Sequence variants of a nanobody designed against NusG

The target was the antitermination protein NusG from Flavobacteriaceae.

Target sequence: MNWYVVYTKPKWEKKVAEQLIQKGIECYCPLVTQVRQWSDRKKKVEVPLFNSYVFVRLAENDRNLVFQSSGVVRYLFWLGKPAIVRDEEINTIKKWLAVPDKYEISVASLQVGDKVVLESGPFKSQEAVVQEVNRNNCILVLESMGCVLKMKKI

Starting nanobody, numbered sequentially: QGQLVESGGGLVQPGGSLRLSCADAGDGFSKYAMAWYRQAPGKERELVARIGSDGSTNYADFVKGRFTISRDNAKSTLYLQMNSLKPEDTAMYYCARAELLRNGDTLAYWGQGTRVTVSA

In silico complex, binder last:
């Protein structure tokens, strides 16, 4: 069982997740809260953290099941390989989003040739790579997706 | 929300058969995908079989045609027919129902499990 990344039609992230769960496919569509001005009051809306992405947990042999959903375009590839996200990376995203009022969370792309400096330490290949920049800033490295998730304390 | 209750587990000899049942007391059973998972001592919980709300099925590779998942929406009950049981099938078997939460996460509702022991 691995976490793969499904690329969806724009604005279909939640619809695809709903269709996949109806087939018994474990999925995750991470959402962030945005505050929008609505008349004389503020309105909170939830939007996908990753545009056009839905995470799915499947055995390798079951990957074709996602194409039964009308909003699925393809799997995400990075450097010629299907993106595979570690369980600990998914769990870290969930933990960071569970406290949205304390942190600002954003996605930034890794370009070809970018390097992320890691402190020496006990990090394992099966664990999430989290870099503490300082007391108020952390970065989660999502190598298989070619991006990083930045968390800044508000 | 209703609870999931598994039954039908027990002690069986190799080559034997068991039929597991999972009753869902909640409303809307027919709208949910359902699954069977198992957990052997000292191992992680693993998928055995899934069945969609549309009746589509999918099995883990180790099943190799020995198990059949089915559902009866009129009775709000999920089944697992297990044939040709092996000692490696010894585990706690769990019924699961999955729901997509508003925050985009999948919440699994689990039963308490039913024990299957396959030994001479």
């Amino acid at each position: 069982m691995n976490w793969y990344v499904v690329y969806t039609k724009p604005k279909w992230e939640k619809k695809v997740a709903e269709q996949l769960i109806q087939k018994g496919i474990e999925c995750y569509c991470p959402l962030v809260t945005q505050v929008r001005q609505w008349s004389d009051r503020k309105k909170k809306v939830e939007v996908p953290l990753f545009n056009s992405y839905v995470f799915v947990r499947l055995a390798e042999n079951d990957r074709n099941l996602v194409f039964q959903s009308s909003g699925v375009v393809r799997y995400l590839f990075w450097l010629g390989k299907p993106a595979i996200v570690r369980d600990e990376e998914i769990n870290t995203i969930k933990k960071w989003l569970a406290v949205p009022d304390k942190y600002e969370i954003s996605v930034a792309s890794l370009q070809v040739g970018d390097k992320v400096v890691l402190e020496s330490g006990p990090f394992k290949s099966q664990e999430a790579v989290v870099q503490e920049v300082n007391r108020n800033n952390c970065i989660l490295v999502l190598e298989s997706m070619g991006c990083v998730l930045k968390m800044k304390k508000i | 929300q209703g609870q999931l209750v598994e039954s039908g587990g027990g002690l069986v000899q190799p080559g034997g058969s068991l039929r597991l049942s999972c009753a869902d007391a909640g409303d809307g059973f027919s709208k949910y995908a359902m699954a069977w998972y198992r957990q052997a001592p000292g191992k992680e919980r693993e998928l055995v079989a899934r069945i969609g709300s549309d009746g589509s099925t999918n099995y883990a590779d180790f099943v190799k045609g020995r198990f059949t998942i089915s559902r009866d929406n009129a009775k709000s009950t999920l089944y697992l027919q297990m044939n040709s049981l092996k000692p490696e099938d010894t585990a706690m078997y769990y019924c699961a129902r999955a729901e997509l939460l508003r925050n985009g996460d999948t919440l699994a509702y689990w039963g308490q499990g039913t024990r299957v022991t396959v030994s001479a």

All structures and effects on binding described here were predicted by computation, not measured.

Trial 1 introduced R50N, N103W and G104T into the nanobody. Arg50 in CDR2 had formed a salt bridge with target Asp62 and a hydrogen bond to the target's Gly24 backbone. In CDR3, Asn103 had grazed target residues 28 to 31, and Gly104 had shared a backbone hydrogen bond with target Cys29. The mutations were predicted to weaken binding greatly. No reliable pose emerged, so the cause could not be located.

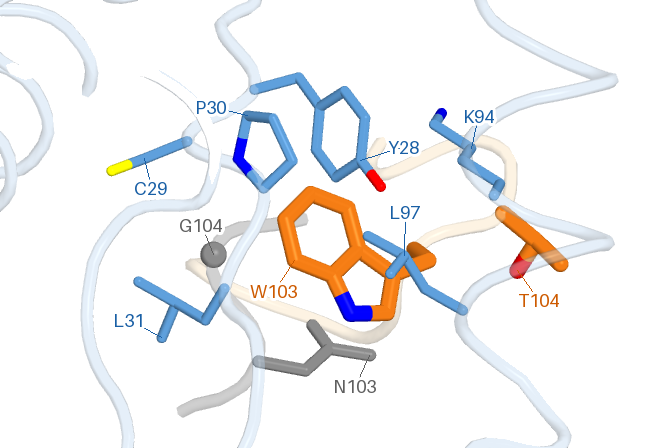
N103W and G104T overlaid on the earlier pose near target Tyr28 to Leu31, with old side chains gray, new ones orange and target residues blue. The close-ups each come from a single predicted structure, whose polar contacts are dashed; the text counts only contacts that most of the models share.

Trial 2 applied L100N and T106N to the starting sequence. Leu100 had packed against Ala17, Glu18 and Ile21 of a target helix, while Thr106 had touched target Ile21 and Glu26 and hydrogen-bonded to the Cys27 backbone. Predicted binding was much weaker, with no dependable placement. Two polar amides may have covered target Ile21 poorly.

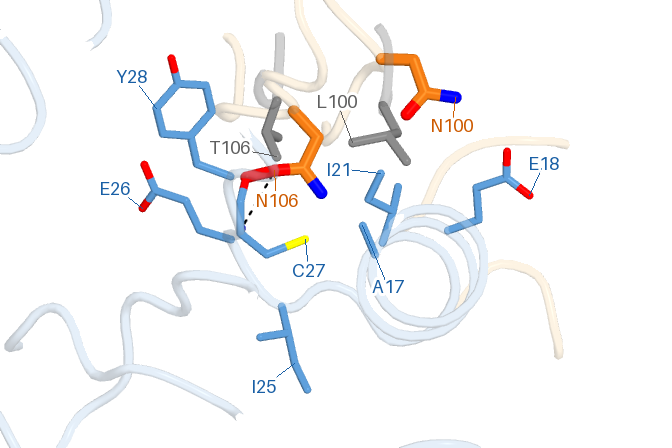
L100N and T106N beside target Ala17, Ile21 and Glu26.

In trial 3, A33S and S53G altered two neighbors of target Gln22, which CDR1 Ala33 had met through packing and Ser53 through a backbone hydrogen bond. The pair was predicted to weaken binding sharply, and the pose was uncertain. Added polarity at 33 or a more flexible CDR2 could have contributed.

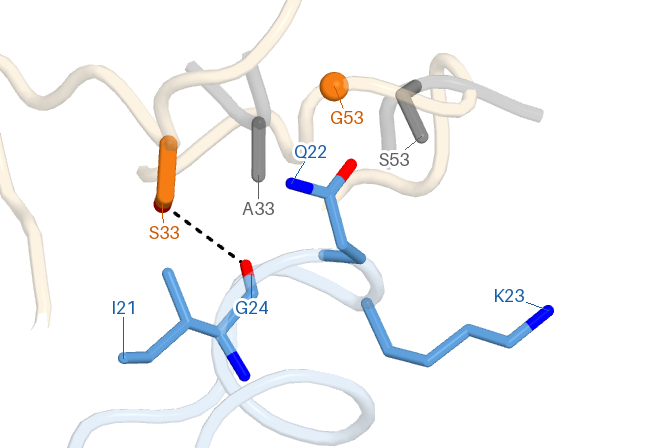
A33S and S53G around target Gln22.

Trial 4 combined S53R, R102L and G104P. Ser53 and Gly104 had bonded to the target backbone at Gln22 and Cys29, and Arg102 had formed a salt bridge with target Glu46. A large loss of binding was predicted, without a trustworthy pose. Proline restricts the backbone and lacks an amide hydrogen, so it may have disrupted the pairing with target Cys29, although its effect was not isolated.

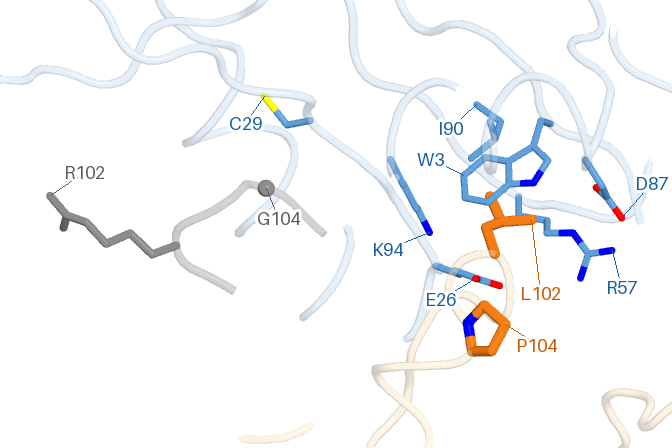
R102L and G104P overlaid on the earlier pose near target Cys29 and Lys94.

Trial 5 paired G52A with L100E. Gly52 had lain at the edge of target Gln22 and Lys23, and Leu100 against the target helix. Modelled binding weakened severely, and the complex was poorly defined. Crowding at 52 and repulsion between the new glutamate and target Glu18 were both plausible.

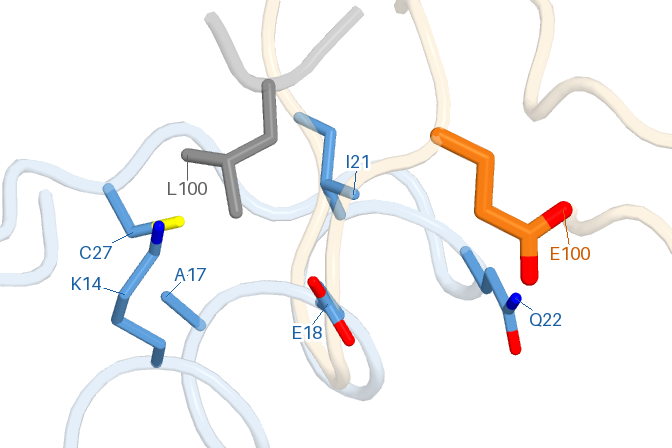
L100E overlaid on the earlier pose near target Glu18 and Ile21.

Trial 6 made S53V and T106Y, where Ser53 had bonded to target Gln22 and Thr106 had contacted target Ile21, Glu26 and Cys27. The mutations were predicted to strengthen binding, and the variant became the parent sequence for subsequent trials. Val53 kept the backbone bond and added packing against target Gln22. Tyr106 lost the bond to target Cys27 but reached Ile25. Extra nonpolar contact at either site probably helped.

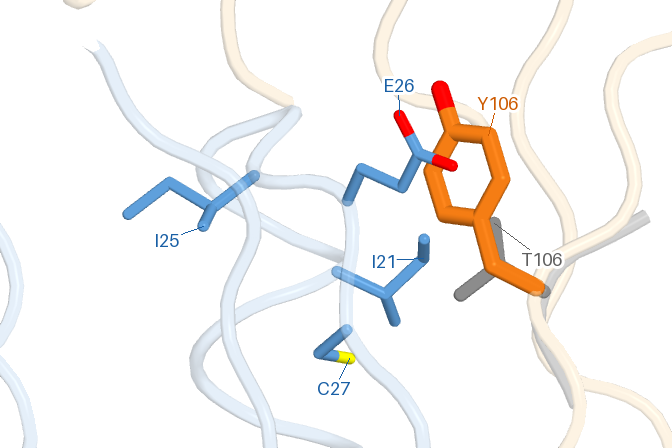
T106Y beside target Ile21, Ile25 and Glu26.

Trial 7 tested R50G and Y106R. Arg50 had engaged target Gly24 and Asp62, and Tyr106 had covered target Ile21, Ile25 and Glu26. Binding was predicted to be far weaker than for the parent sequence. No credible pose resulted, but the loss of either side chain's contacts could have mattered.

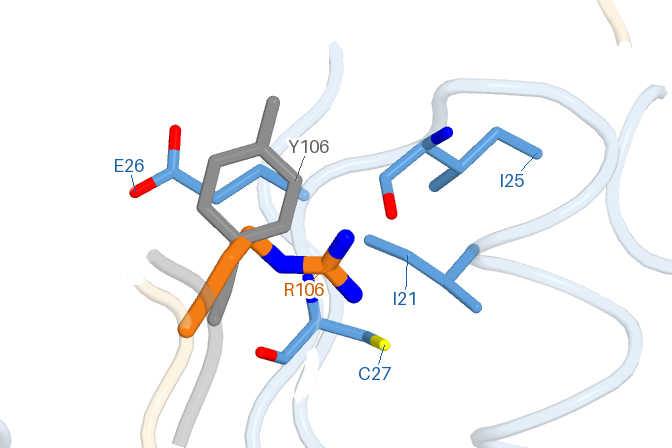
Y106R overlaid on the earlier pose near target Ile21, Ile25 and Glu26.

In trial 8, L100K and Y106R replaced two residues that had both rested on target Ile21. Predicted binding weakened greatly, and the nanobody could not be placed reliably. Two positive charges may have suited this partly nonpolar patch poorly.

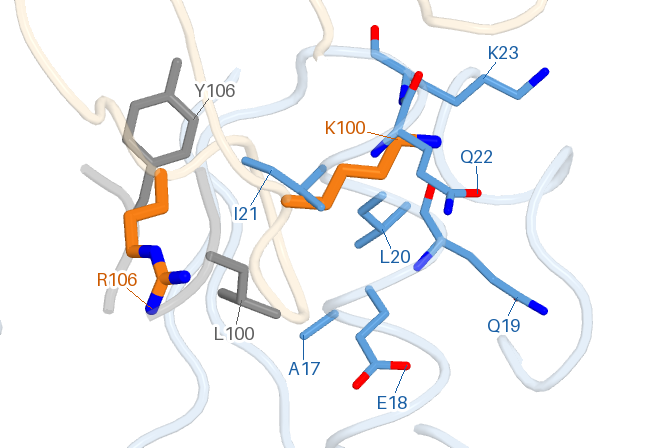
L100K and Y106R overlaid on the earlier pose near target Glu18 and Ile21.

Trial 9 changed the same neighbors of target Ile21 through L100E and Y106S. This pair was also predicted to weaken binding greatly and left the pose unresolved. An acid near target Glu18, combined with reduced packing, was a possible cause.

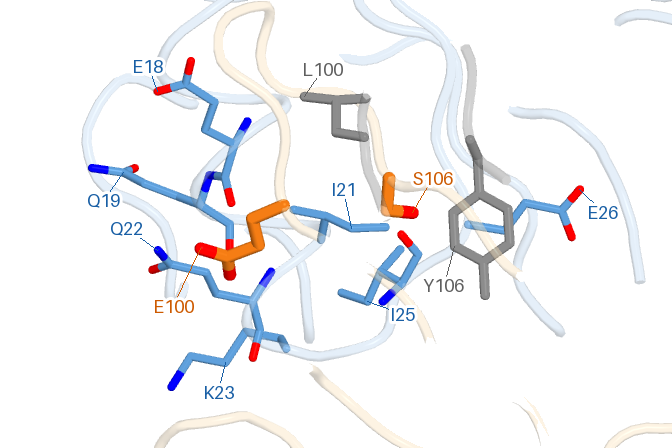
L100E and Y106S overlaid on the earlier pose near target Glu18, Ile21 and Glu26.

Trial 10 comprised D54L and R102K. Asp54 and Arg102 had formed salt bridges with target Lys23 and Glu46, respectively. Much weaker binding was predicted, with no convincing pose. Lysine preserved the charge at 102, making the lost acid at 54 the likelier, though unproven, cause.

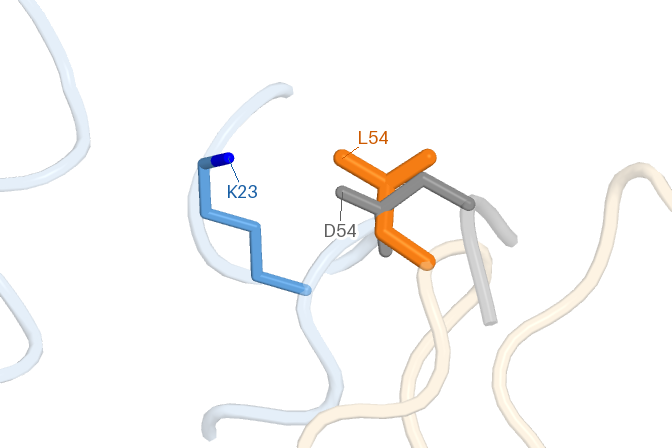
D54L beside target Lys23.

Trial 11 introduced A98L and A108F in CDR3. Ala98 had touched only target Ile21, and Ala108 had made no lasting contact. The pair was predicted to strengthen binding greatly and entered the parent sequence. Leu98 packed against target Ile21, Gly24 and Ile25, and Phe108 against target Glu26. Nanobody Tyr37 and Tyr106 gained hydrogen bonds to that glutamate, and Tyr106 left target Ile21 while reaching Trp3. The larger hydrophobic side chains probably filled space that the alanines had left open.

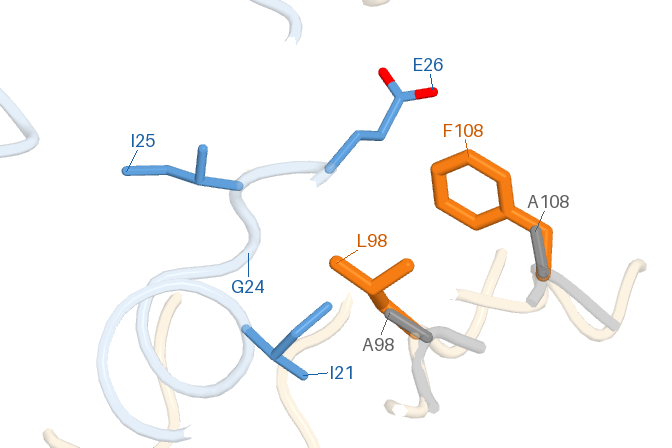
A98L and A108F beside target Ile21, Gly24, Ile25 and Glu26.

Trial 12 made L98A and L100R. Leu98 had spanned target Ile21, Gly24 and Ile25, next to Leu100 on the target helix. The prediction was a large weakening of binding. Ala98 retained only target Ile21, while Arg100 lost target Ala17 and formed a salt bridge with Glu18. Nanobody Tyr37 and Asn58 also lost hydrogen bonds. The new bridge apparently did not compensate for these losses.

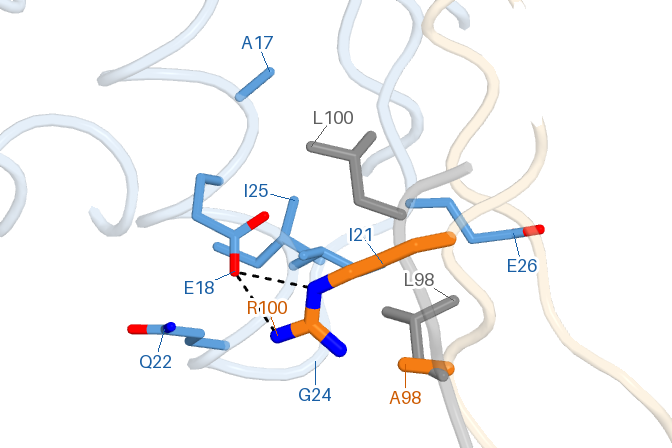
L98A and L100R beside target Glu18, Ile21 and Ile25.

In trial 13, L98Y and N103W replaced the leucine on target Ile21, Gly24 and Ile25 and the asparagine skirting target residues 28 to 31. Computed binding was far weaker. Tyr98 hydrogen-bonded to the target's Gly24 backbone but lost both isoleucines, and Trp103 made little contact. The site at 98 seemed to fit a branched aliphatic group better than a long polar ring.

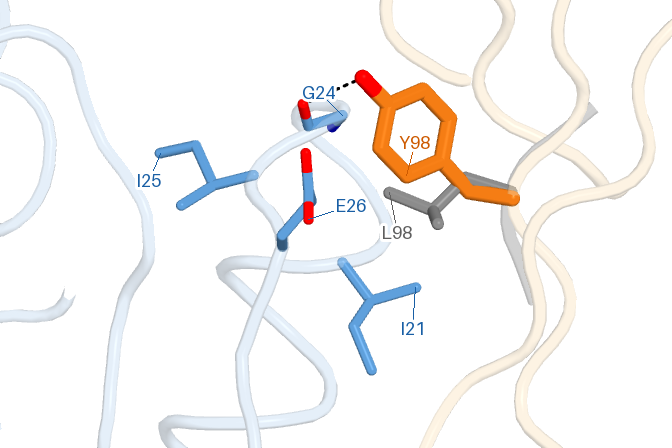
L98Y beside target Ile21, Gly24 and Ile25.

Trial 14 combined L98H, at the same nonpolar site, with D105W. Asp105 had packed against target Tyr28 and Lys94 and formed a salt bridge with the latter. The mutations were predicted to weaken binding severely. Without a reliable pose, a polar ring at 98 and excess bulk at 105 remained competing explanations.

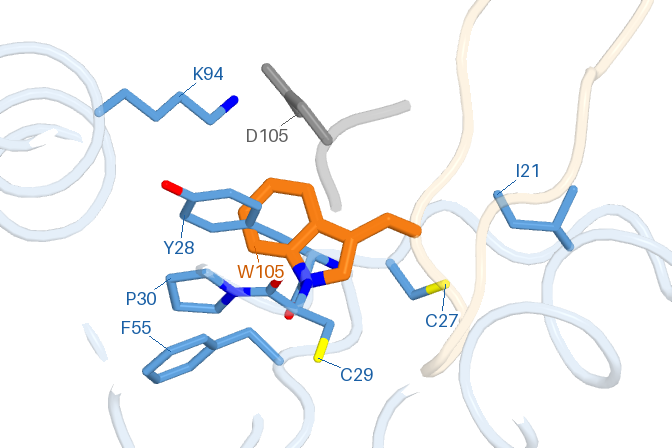
D105W overlaid on the earlier pose near target Tyr28 and Lys94.

Trial 15 tested D105Q, Y106S and L107K. Asp105 had contacted target Tyr28 and Lys94, Tyr106 had engaged target Trp3 and Glu26, and Leu107 had lacked a stable partner. Predicted binding strengthened, and all three mutations joined the parent sequence. Gln105 kept the packing without the salt bridge, Lys107 made no steady contact, and nanobody Tyr37 lost its bond to target Glu26. Ser106 touched that glutamate and hydrogen-bonded to the target's Cys27 backbone through both main chain and side chain. This pairing may have outweighed the losses, which suggested that the trial 9 result reflected L100E or the different parent sequence.

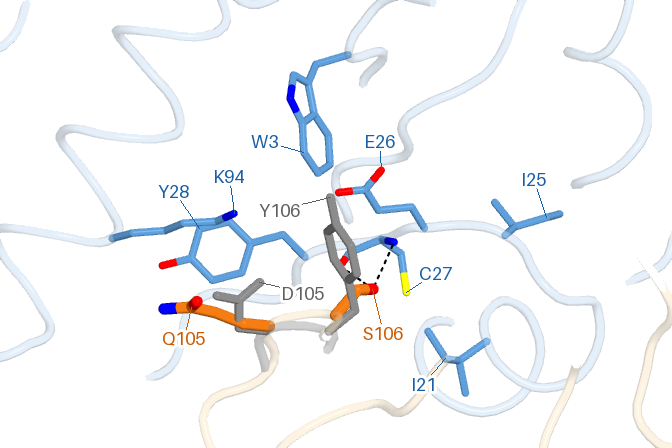
D105Q and Y106S beside target Glu26, Cys27, Tyr28 and Lys94.

Trial 16 paired R50T with L100R. Arg50 had held target Gly24 and Asp62, and Leu100 had covered target Ala17, Glu18 and Ile21. Binding was predicted to remain about the same, and the parent sequence was retained. Thr50 scarcely reached the target, and nanobody Ala33, Asn58 and Asp61 lost contacts. However, Arg100 formed a salt bridge with target Glu18, and nanobody Ser56 and Asn58 bonded to target Lys23 and Gln68. These gains plausibly offset the losses.

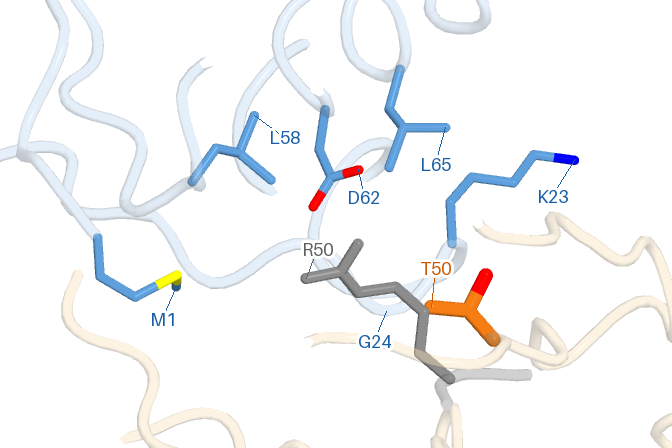
R50T near target Lys23, Gly24 and Asp62.

Trial 17 made R50K, R102P and F108P. Arg50 had bonded to target Gly24 and Asp62, Arg102 by then had only brushed target Leu31, and Phe108 had rested on target Glu26. The set was predicted to weaken binding greatly. Lys50 kept only the packing on target Gly24, Pro102 remained peripheral, Pro108 made no stable contact, and nanobody Leu98 lost target Ile25. Because trial 16 had tolerated replacing Arg50, loss of the phenyl ring or distortion of CDR3 by proline seemed the likelier cause.

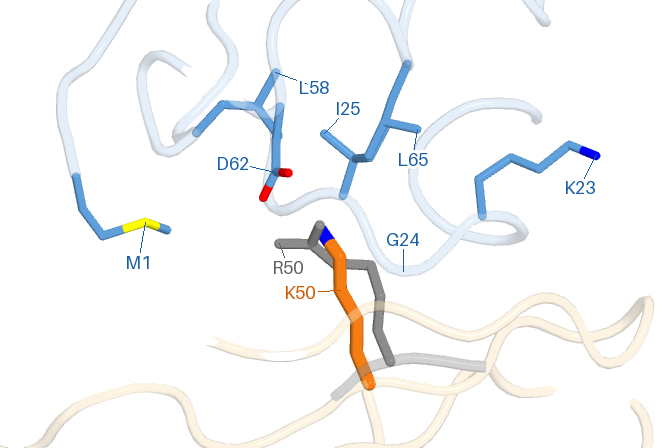
R50K near target Gly24, Asp62 and Leu65.

The best design came from trial 15. It carried S53V, A98L, D105Q, T106S, L107K and A108F and was predicted to bind far more strongly than the starting nanobody, with a confidently modelled interface.

Final sequence: QGQLVESGGGLVQPGGSLRLSCADAGDGFSKYAMAWYRQAPGKERELVARIGVDGSTNYADFVKGRFTISRDNAKSTLYLQMNSLKPEDTAMYYCARLELLRNGQSKFYWGQGTRVTVSA

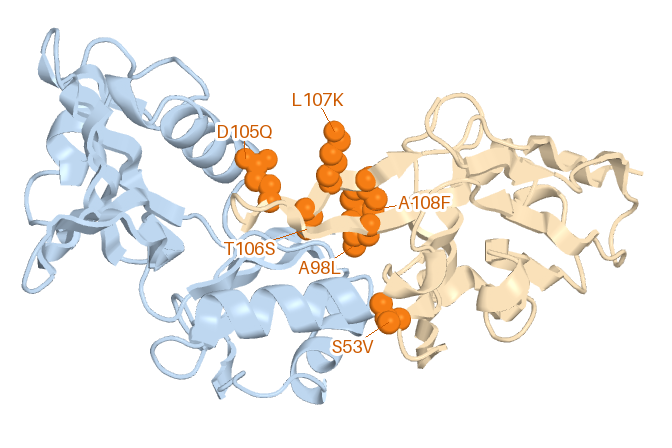
The final complex, with the target pale blue, the nanobody pale orange and side chains that differ from the start as orange spheres.

Overall, the predictions favored hydrophobic coverage of the target helix and loop from Ala17 to Glu26, supplied by nanobody Leu98, Leu100 and Phe108, with Ala33 and Val53 on target Gln22. They also favored small residues, Gly104 and Ser106, paired with the target backbone at Cys29 and Cys27, alongside Gln105 on target Tyr28 and Lys94. Polar contacts completed the interface: nanobody Asp54 with target Lys23, Arg50 and Asn58 with target Asp62, and Asp61 with target Asn61. Arg50 and Leu100 were replaceable together by threonine and arginine. The predictions disfavored variants with alanine or polar rings at 98, an acid at 100, leucine in place of Asp54, or proline in CDR3, although each of these was tested only alongside other mutations.